# A helical minibinder against a Flavobacteriaceae putative redox protein

The starting design is a 69-residue minibinder that lays two helices against a largely helical surface of its target, a putative redox protein from Flavobacteriaceae.

Target sequence: MEKVTAKIGAENYKTVVTSPTSEFITDMPIDEGGQNLGPKPKELLAAALAGCVAMTVKMYANRSKWLLDDVFVDVEIDTETTPGTTIFIKKVSFTGNLTDEQEKRLHVIAQKCPINKILQSPIIVK

Starting design: GRQDSGYSPEFWVVHGYAVADQMIFANGKASDELQSEAHDAVDRLLDNNHFDSEDAFLADVEAWLEAHL

All structures and binding effects described here come from computed models of the complex and their scoring, not from measurement.

Helix 1 of the binder supplies most of the packing. Its F11 rests on the target's C52, M59 and P114, and its V14 on T56, M59 and Y60. Further along, the binder's Y17, A18 and D21 gather around target Y60, while H15 and A18 meet target R63. Helix 2 is more polar: its D32 and D47 form salt bridges with the target's K104 and K117, and its H39 lies against K112.

Each design is compared with the parent sequence, the best one up to that point.

## V13M

With V13M, predicted affinity is essentially unchanged. V13 in helix 1 has no consistent partner, whereas the longer methionine reaches the target's C113 and P114. The added contact brings no clear benefit in this background, and valine stays.

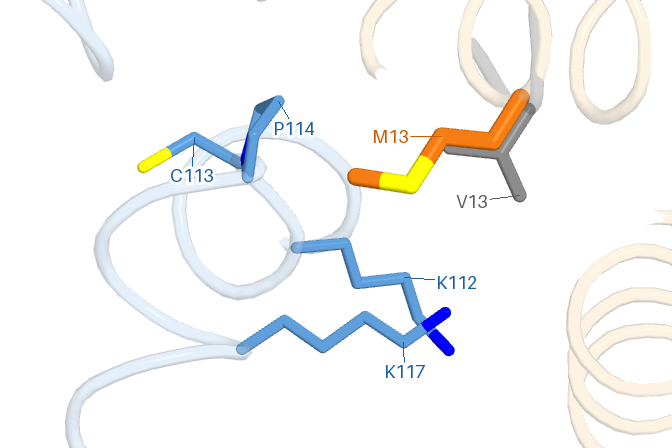
V13M is shown with the old side chain in gray, the new one in orange, and target K112, C113, P114 and K117 in blue. Here and below, any dashes link polar atoms that lie close in one sampled model; only those that persist from model to model count as bonds in the text.

## E37A

The E37A design scores level with the parent sequence. Neither glutamate nor alanine at this helix 2 position engages the target, which probably explains why the charge is dispensable. The substitution is not kept.

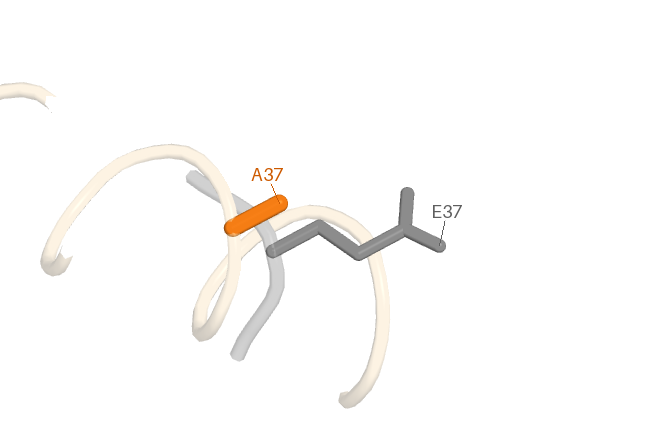
E37A is shown, with no target residue near enough to draw.

## E10I/D21Y

When E10I and D21Y are combined, predicted affinity falls sharply. In the parent sequence, E10 touches target P114 while lying near the like-charged E2, and D21 hydrogen-bonds to target Y60. The variant cannot be placed reliably, so its contacts are unknown. Replacing the hydrogen-bonding aspartate with a bulky ring may outweigh any relief of repulsion, but the two effects cannot be separated.

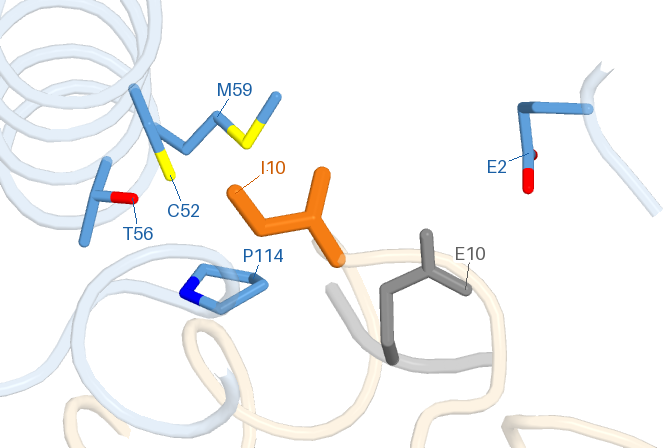
E10I, overlaid on the parent's pose, appears with target E2, M59 and P114.

## Y17E/Q22Y

Y17E/Q22Y scores far below the parent sequence. The binder's Y17 normally lies across target Y60, I109 and K112, while Q22 only grazes R63 and S64. Again the model yields no dependable arrangement. Putting a charge in place of an aromatic packing surface is a plausible cause, although the new tyrosine may also contribute.

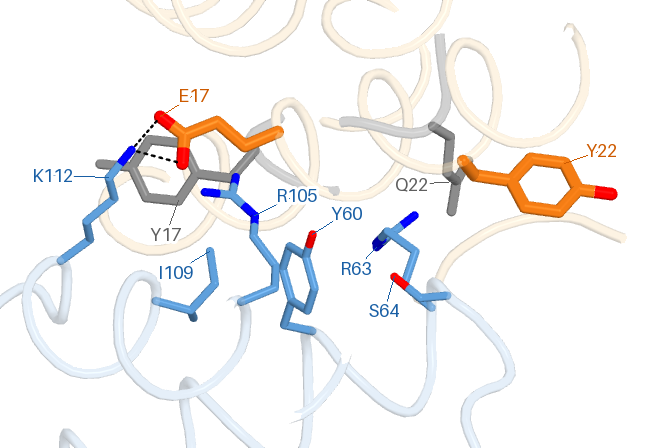
Y17E and Q22Y are drawn with target Y60, R63, S64, I109 and K112.

## V19E

V19E leaves predicted affinity about where it was. The helix 1 valine hardly reaches target R63, while glutamate lies against it and forms a salt bridge. The cost of stripping water from both charges may cancel their attraction. The starting design remains the parent sequence.

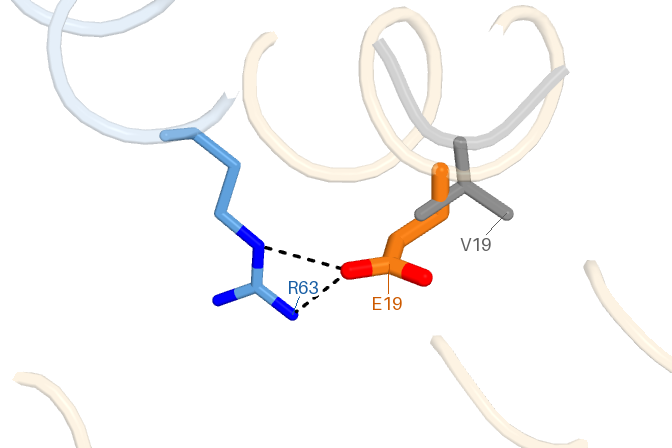
V19E is shown beside target R63.

## Y7V/S36E

With Y7V/S36E, predicted affinity rises. In the loop before helix 1, Y7 has no settled contact, but the smaller valine rests on target M59, extending the nonpolar patch. Position 36 in helix 2 lacks a steady partner as either serine or glutamate in this comparison. Elsewhere, binder D21 gains packing against target Y60, and binder H39 a hydrogen bond to K112. Neither substitution can be credited alone, and both are carried forward.

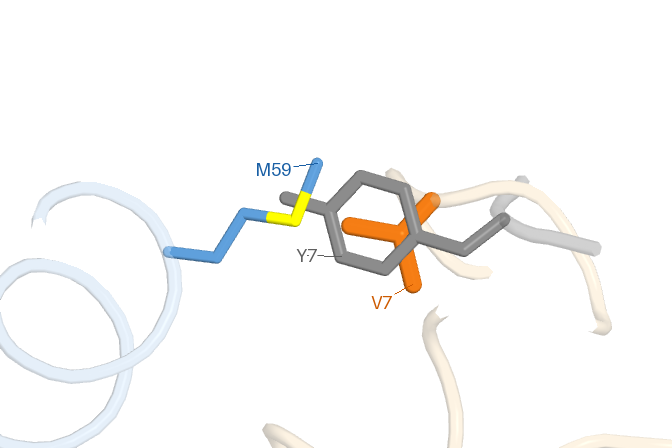
Y7V is shown beside target M59.

## F11L

F11L scores below the new parent sequence. Leucine keeps the contacts with target M59 and P114 but no longer reaches C52. The patch seems to be better filled by a broad aromatic ring, and phenylalanine is retained.

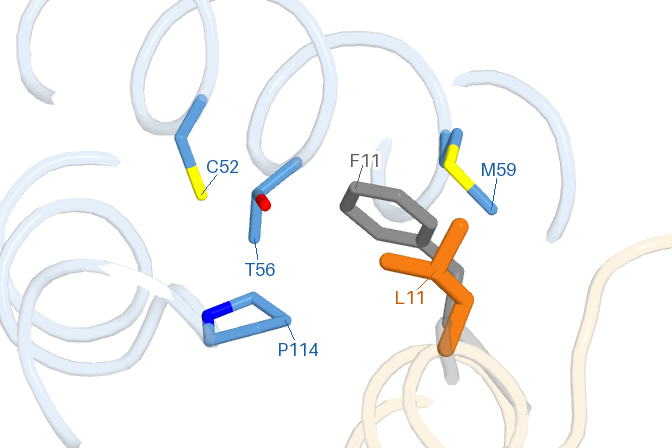
F11L appears among target C52, T56, M59 and P114.

## H15N

H15N makes no appreciable difference to predicted affinity. Asparagine leans on target R63 as histidine does, suggesting that this contact needs no ring. Binder D21 loses its packing on target Y60 without evident cost, and the parent sequence stands.

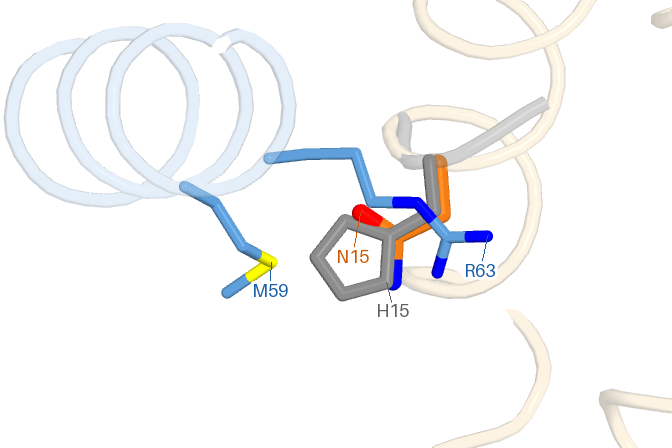
H15N is drawn with target M59 and R63.

## Q35F

For Q35F, predicted affinity is higher. The helix 2 glutamine merely brushes target R105, whereas phenylalanine settles against it. An arginine offers a methylene chain and a flat cationic group, both good partners for an aromatic ring, which likely accounts for the gain. F35 joins the parent sequence.

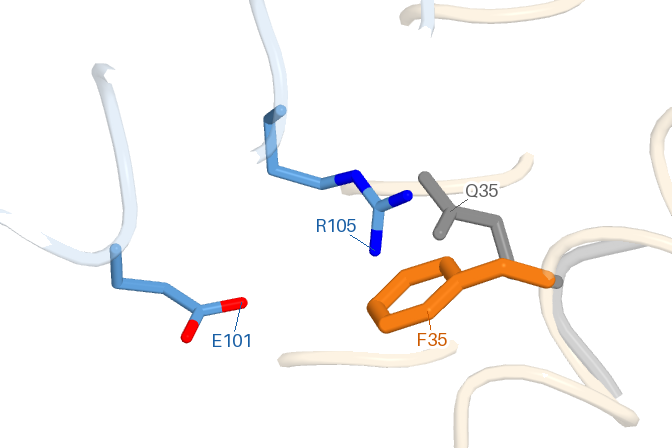
Q35F is shown with target E101 and R105.

## H15G

The H15G design scores on a par with the parent sequence. Glycine gives up most of the contact with target R63, which now forms a salt bridge with binder E54. That pairing may compensate, or the histidine may simply contribute little. H15 stays.

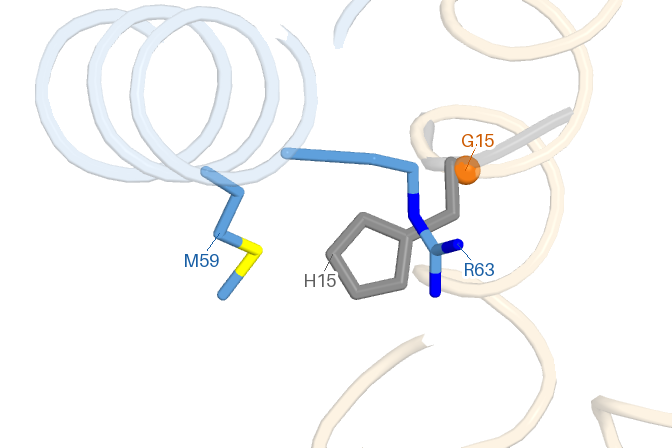
H15G appears near target M59 and R63.

## A18K/E36K

On introducing A18K/E36K, predicted affinity falls steeply. K18 keeps alanine's contacts with target Y60 and R63, and adds hydrogen bonds to S64 and the Y60 backbone. Binder Y17, however, loses its hold on Y60.

In the current parent sequence, E36 forms a salt bridge with target K112, and lysine abolishes it. Binder H39 also slips from hydrogen bonding with K112 to simple packing. Both substitutions bring positive charge toward a basic surface, a likely liability, though the share of each is unknown.

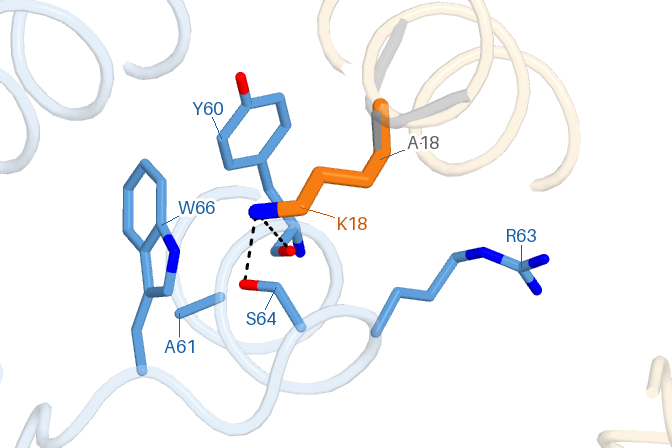
A18K is drawn with target Y60, R63, S64 and W66.

## Y17V

With Y17V, predicted affinity is lower. Valine still touches target Y60 but falls short of I109 and K112, and binder E36 loses its salt bridge to K112. New contacts from binder D32 to R105 and from H39 to K112 do not make up the difference. The tyrosine's value appears to lie in spanning these separate parts of the target.

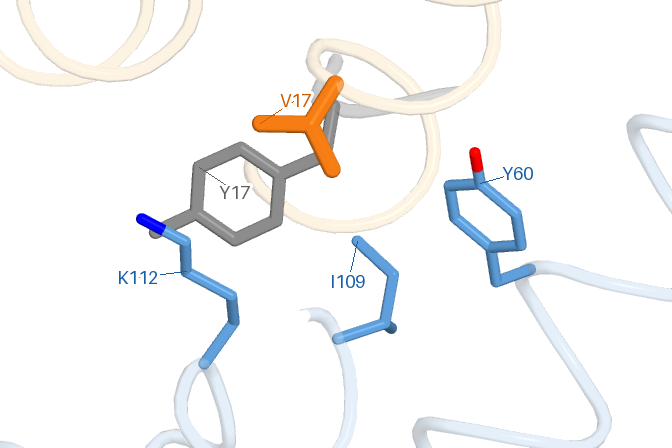
Y17V is shown with target Y60, I109 and K112.

## F35E

F35E scores below the parent sequence. Glutamate replaces the ring's packing on target R105 with a salt bridge. Meanwhile, binder D32 loses its bridge to target K104, and D21 its packing on Y60. Together with the glutamine result, this suggests that aromatic surface serves position 35 better than a polar group, even one of complementary charge.

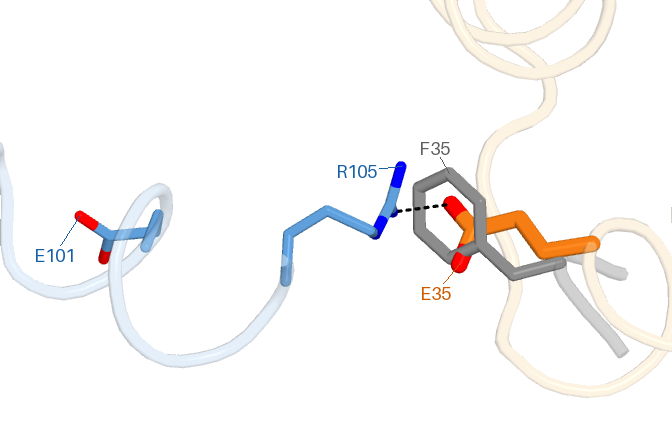
F35E appears beside target E101 and R105.

## A18R/F35G

Pairing A18R with F35G makes predicted affinity fall. R18 lies against target Y60, R63 and S64 and hydrogen-bonds to S64, while G35 loses touch with R105. Binder H39 gains packing on K112, but the D21 packing on Y60 and the D32 bridge to K104 disappear. Removing the ring may be explanation enough, yet a penalty from the large, cationic R18 cannot be excluded.

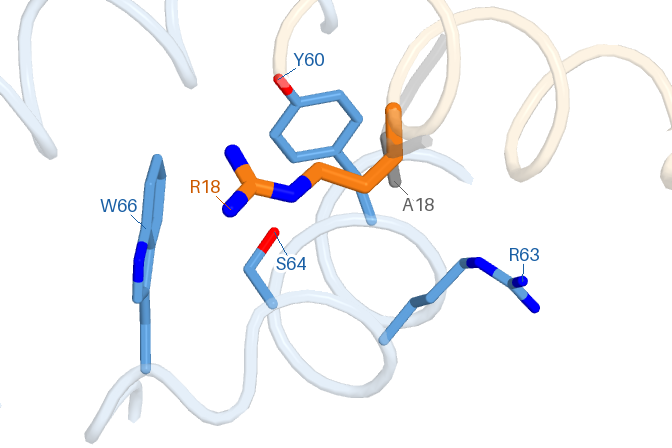
A18R is shown among target Y60, R63, S64 and W66.

## A18V

After A18V, predicted affinity holds steady. Valine meets the same target residues as alanine, Y60 and R63. Binder H15 gains a hydrogen bond to R63, and H39 packs against K112. The site apparently has room for a slightly larger nonpolar group without rewarding it, and alanine is kept.

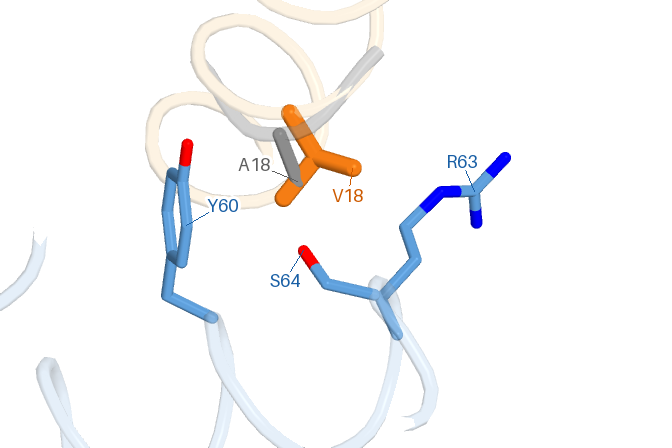
A18V is drawn with target Y60, R63 and S64.

## H39Y

For H39Y, predicted affinity is lower than that of the parent sequence. Histidine hydrogen-bonds to target K112; tyrosine instead bonds to R105 and lies on I109 and K112. K112 in turn exchanges its salt bridge with binder E36 for one with D43. The larger ring touches more of the target, but it may disturb a better polar arrangement around the lysine.

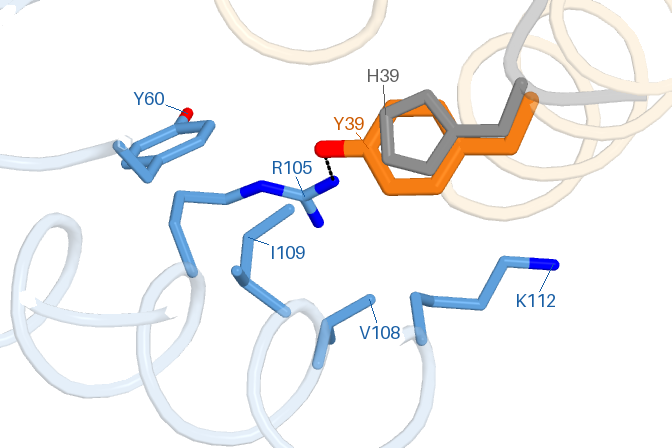
H39Y appears with target R105, V108, I109 and K112.

## H15A/D52E

H15A/D52E scores about the same as the parent sequence. Alanine still contacts target R63, and loop position 52 has no regular partner with either acid. Salt bridges appear from binder D32 to R105 and from E54 to R63, without a net gain. Neither substitution is adopted.

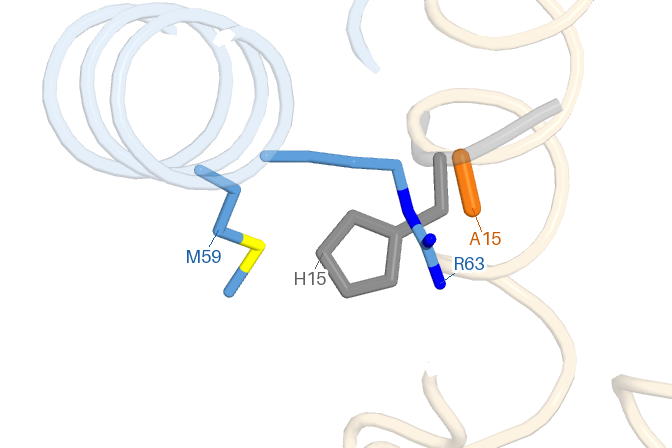
H15A is shown near target M59 and R63.

## F11W

With F11W, predicted affinity hardly moves. In the current parent sequence, F11 contacts target M59 and P114, and tryptophan extends this to C52, M55 and T56. The site accepts the larger ring, but the contacts do not explain why wider coverage earns nothing. F11 remains.

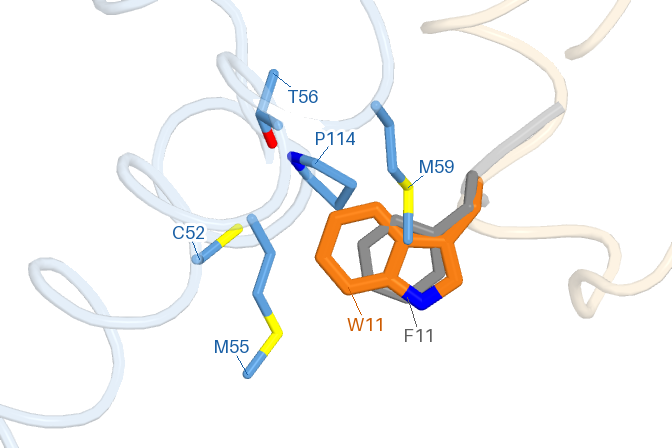
F11W is drawn among target C52, M55, T56, M59 and P114.

## V13M in the Y7V/Q35F/S36E background

Made in this parent sequence, V13M scores above it and is kept. Methionine again reaches target C113 and P114, where valine has no lasting contact, and binder D32 gains a salt bridge to R105. A flexible, nonpolar side chain suits the cysteine and proline surface. Since the same local contacts were neutral earlier, however, the benefit seems to depend on the rest of the interface.

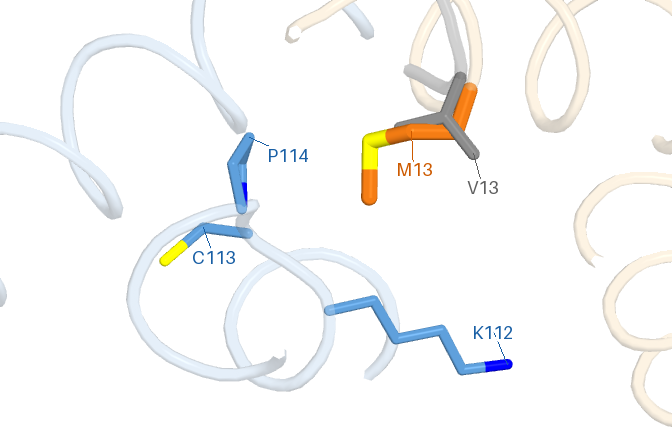
V13M is shown with target K112, C113 and P114.

## The final design: Y7V/V13M/Q35F/S36E

The best design of the series scores far above the start, and its interface is modelled with confidence.

Final sequence: GRQDSGVSPEFWMVHGYAVADQMIFANGKASDELFEEAHDAVDRLLDNNHFDSEDAFLADVEAWLEAHL

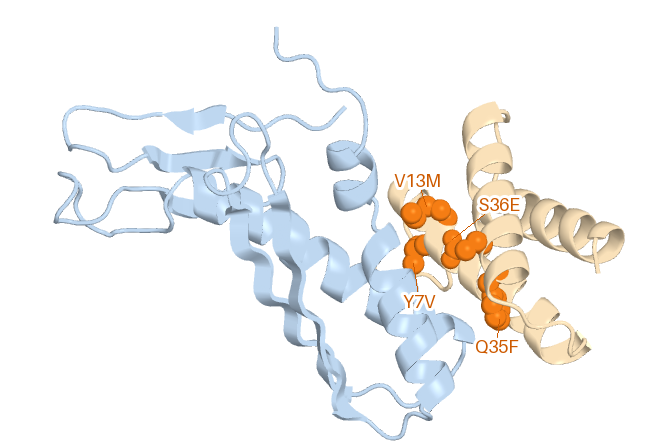
The final complex is shown with the target in pale blue, the binder in pale orange, and the side chains that differ from the start as orange spheres.

## What this target wants from a binder

The predictions favor nonpolar coverage of the target surface around M59, Y60 and P114. On the binder, this means an aromatic residue at 11, tyrosine at 17, a small nonpolar residue at 18 and, in the final background, methionine at 13. V7 extends the patch, although its benefit is seen only together with E36. V14 and the hydrogen-bonding D21 also sit in this interface, but neither is varied alone.

Along helix 2, the predictions favor phenylalanine at 35 against target R105 and histidine at 39 bonded to K112. Acids at binder positions 32, 36 and 47 complement the target's K104, R105, K112 and K117. Positions 15, 19, 37 and 52 tolerate the substitutions tried.

The changes to avoid are replacing the rings at 11, 17 or 35 with smaller or charged groups, placing tyrosine at 39 and, on the evidence of paired substitutions, adding positive charge at 18 or 36. An extra salt bridge or a wider contact does not by itself ensure higher predicted affinity.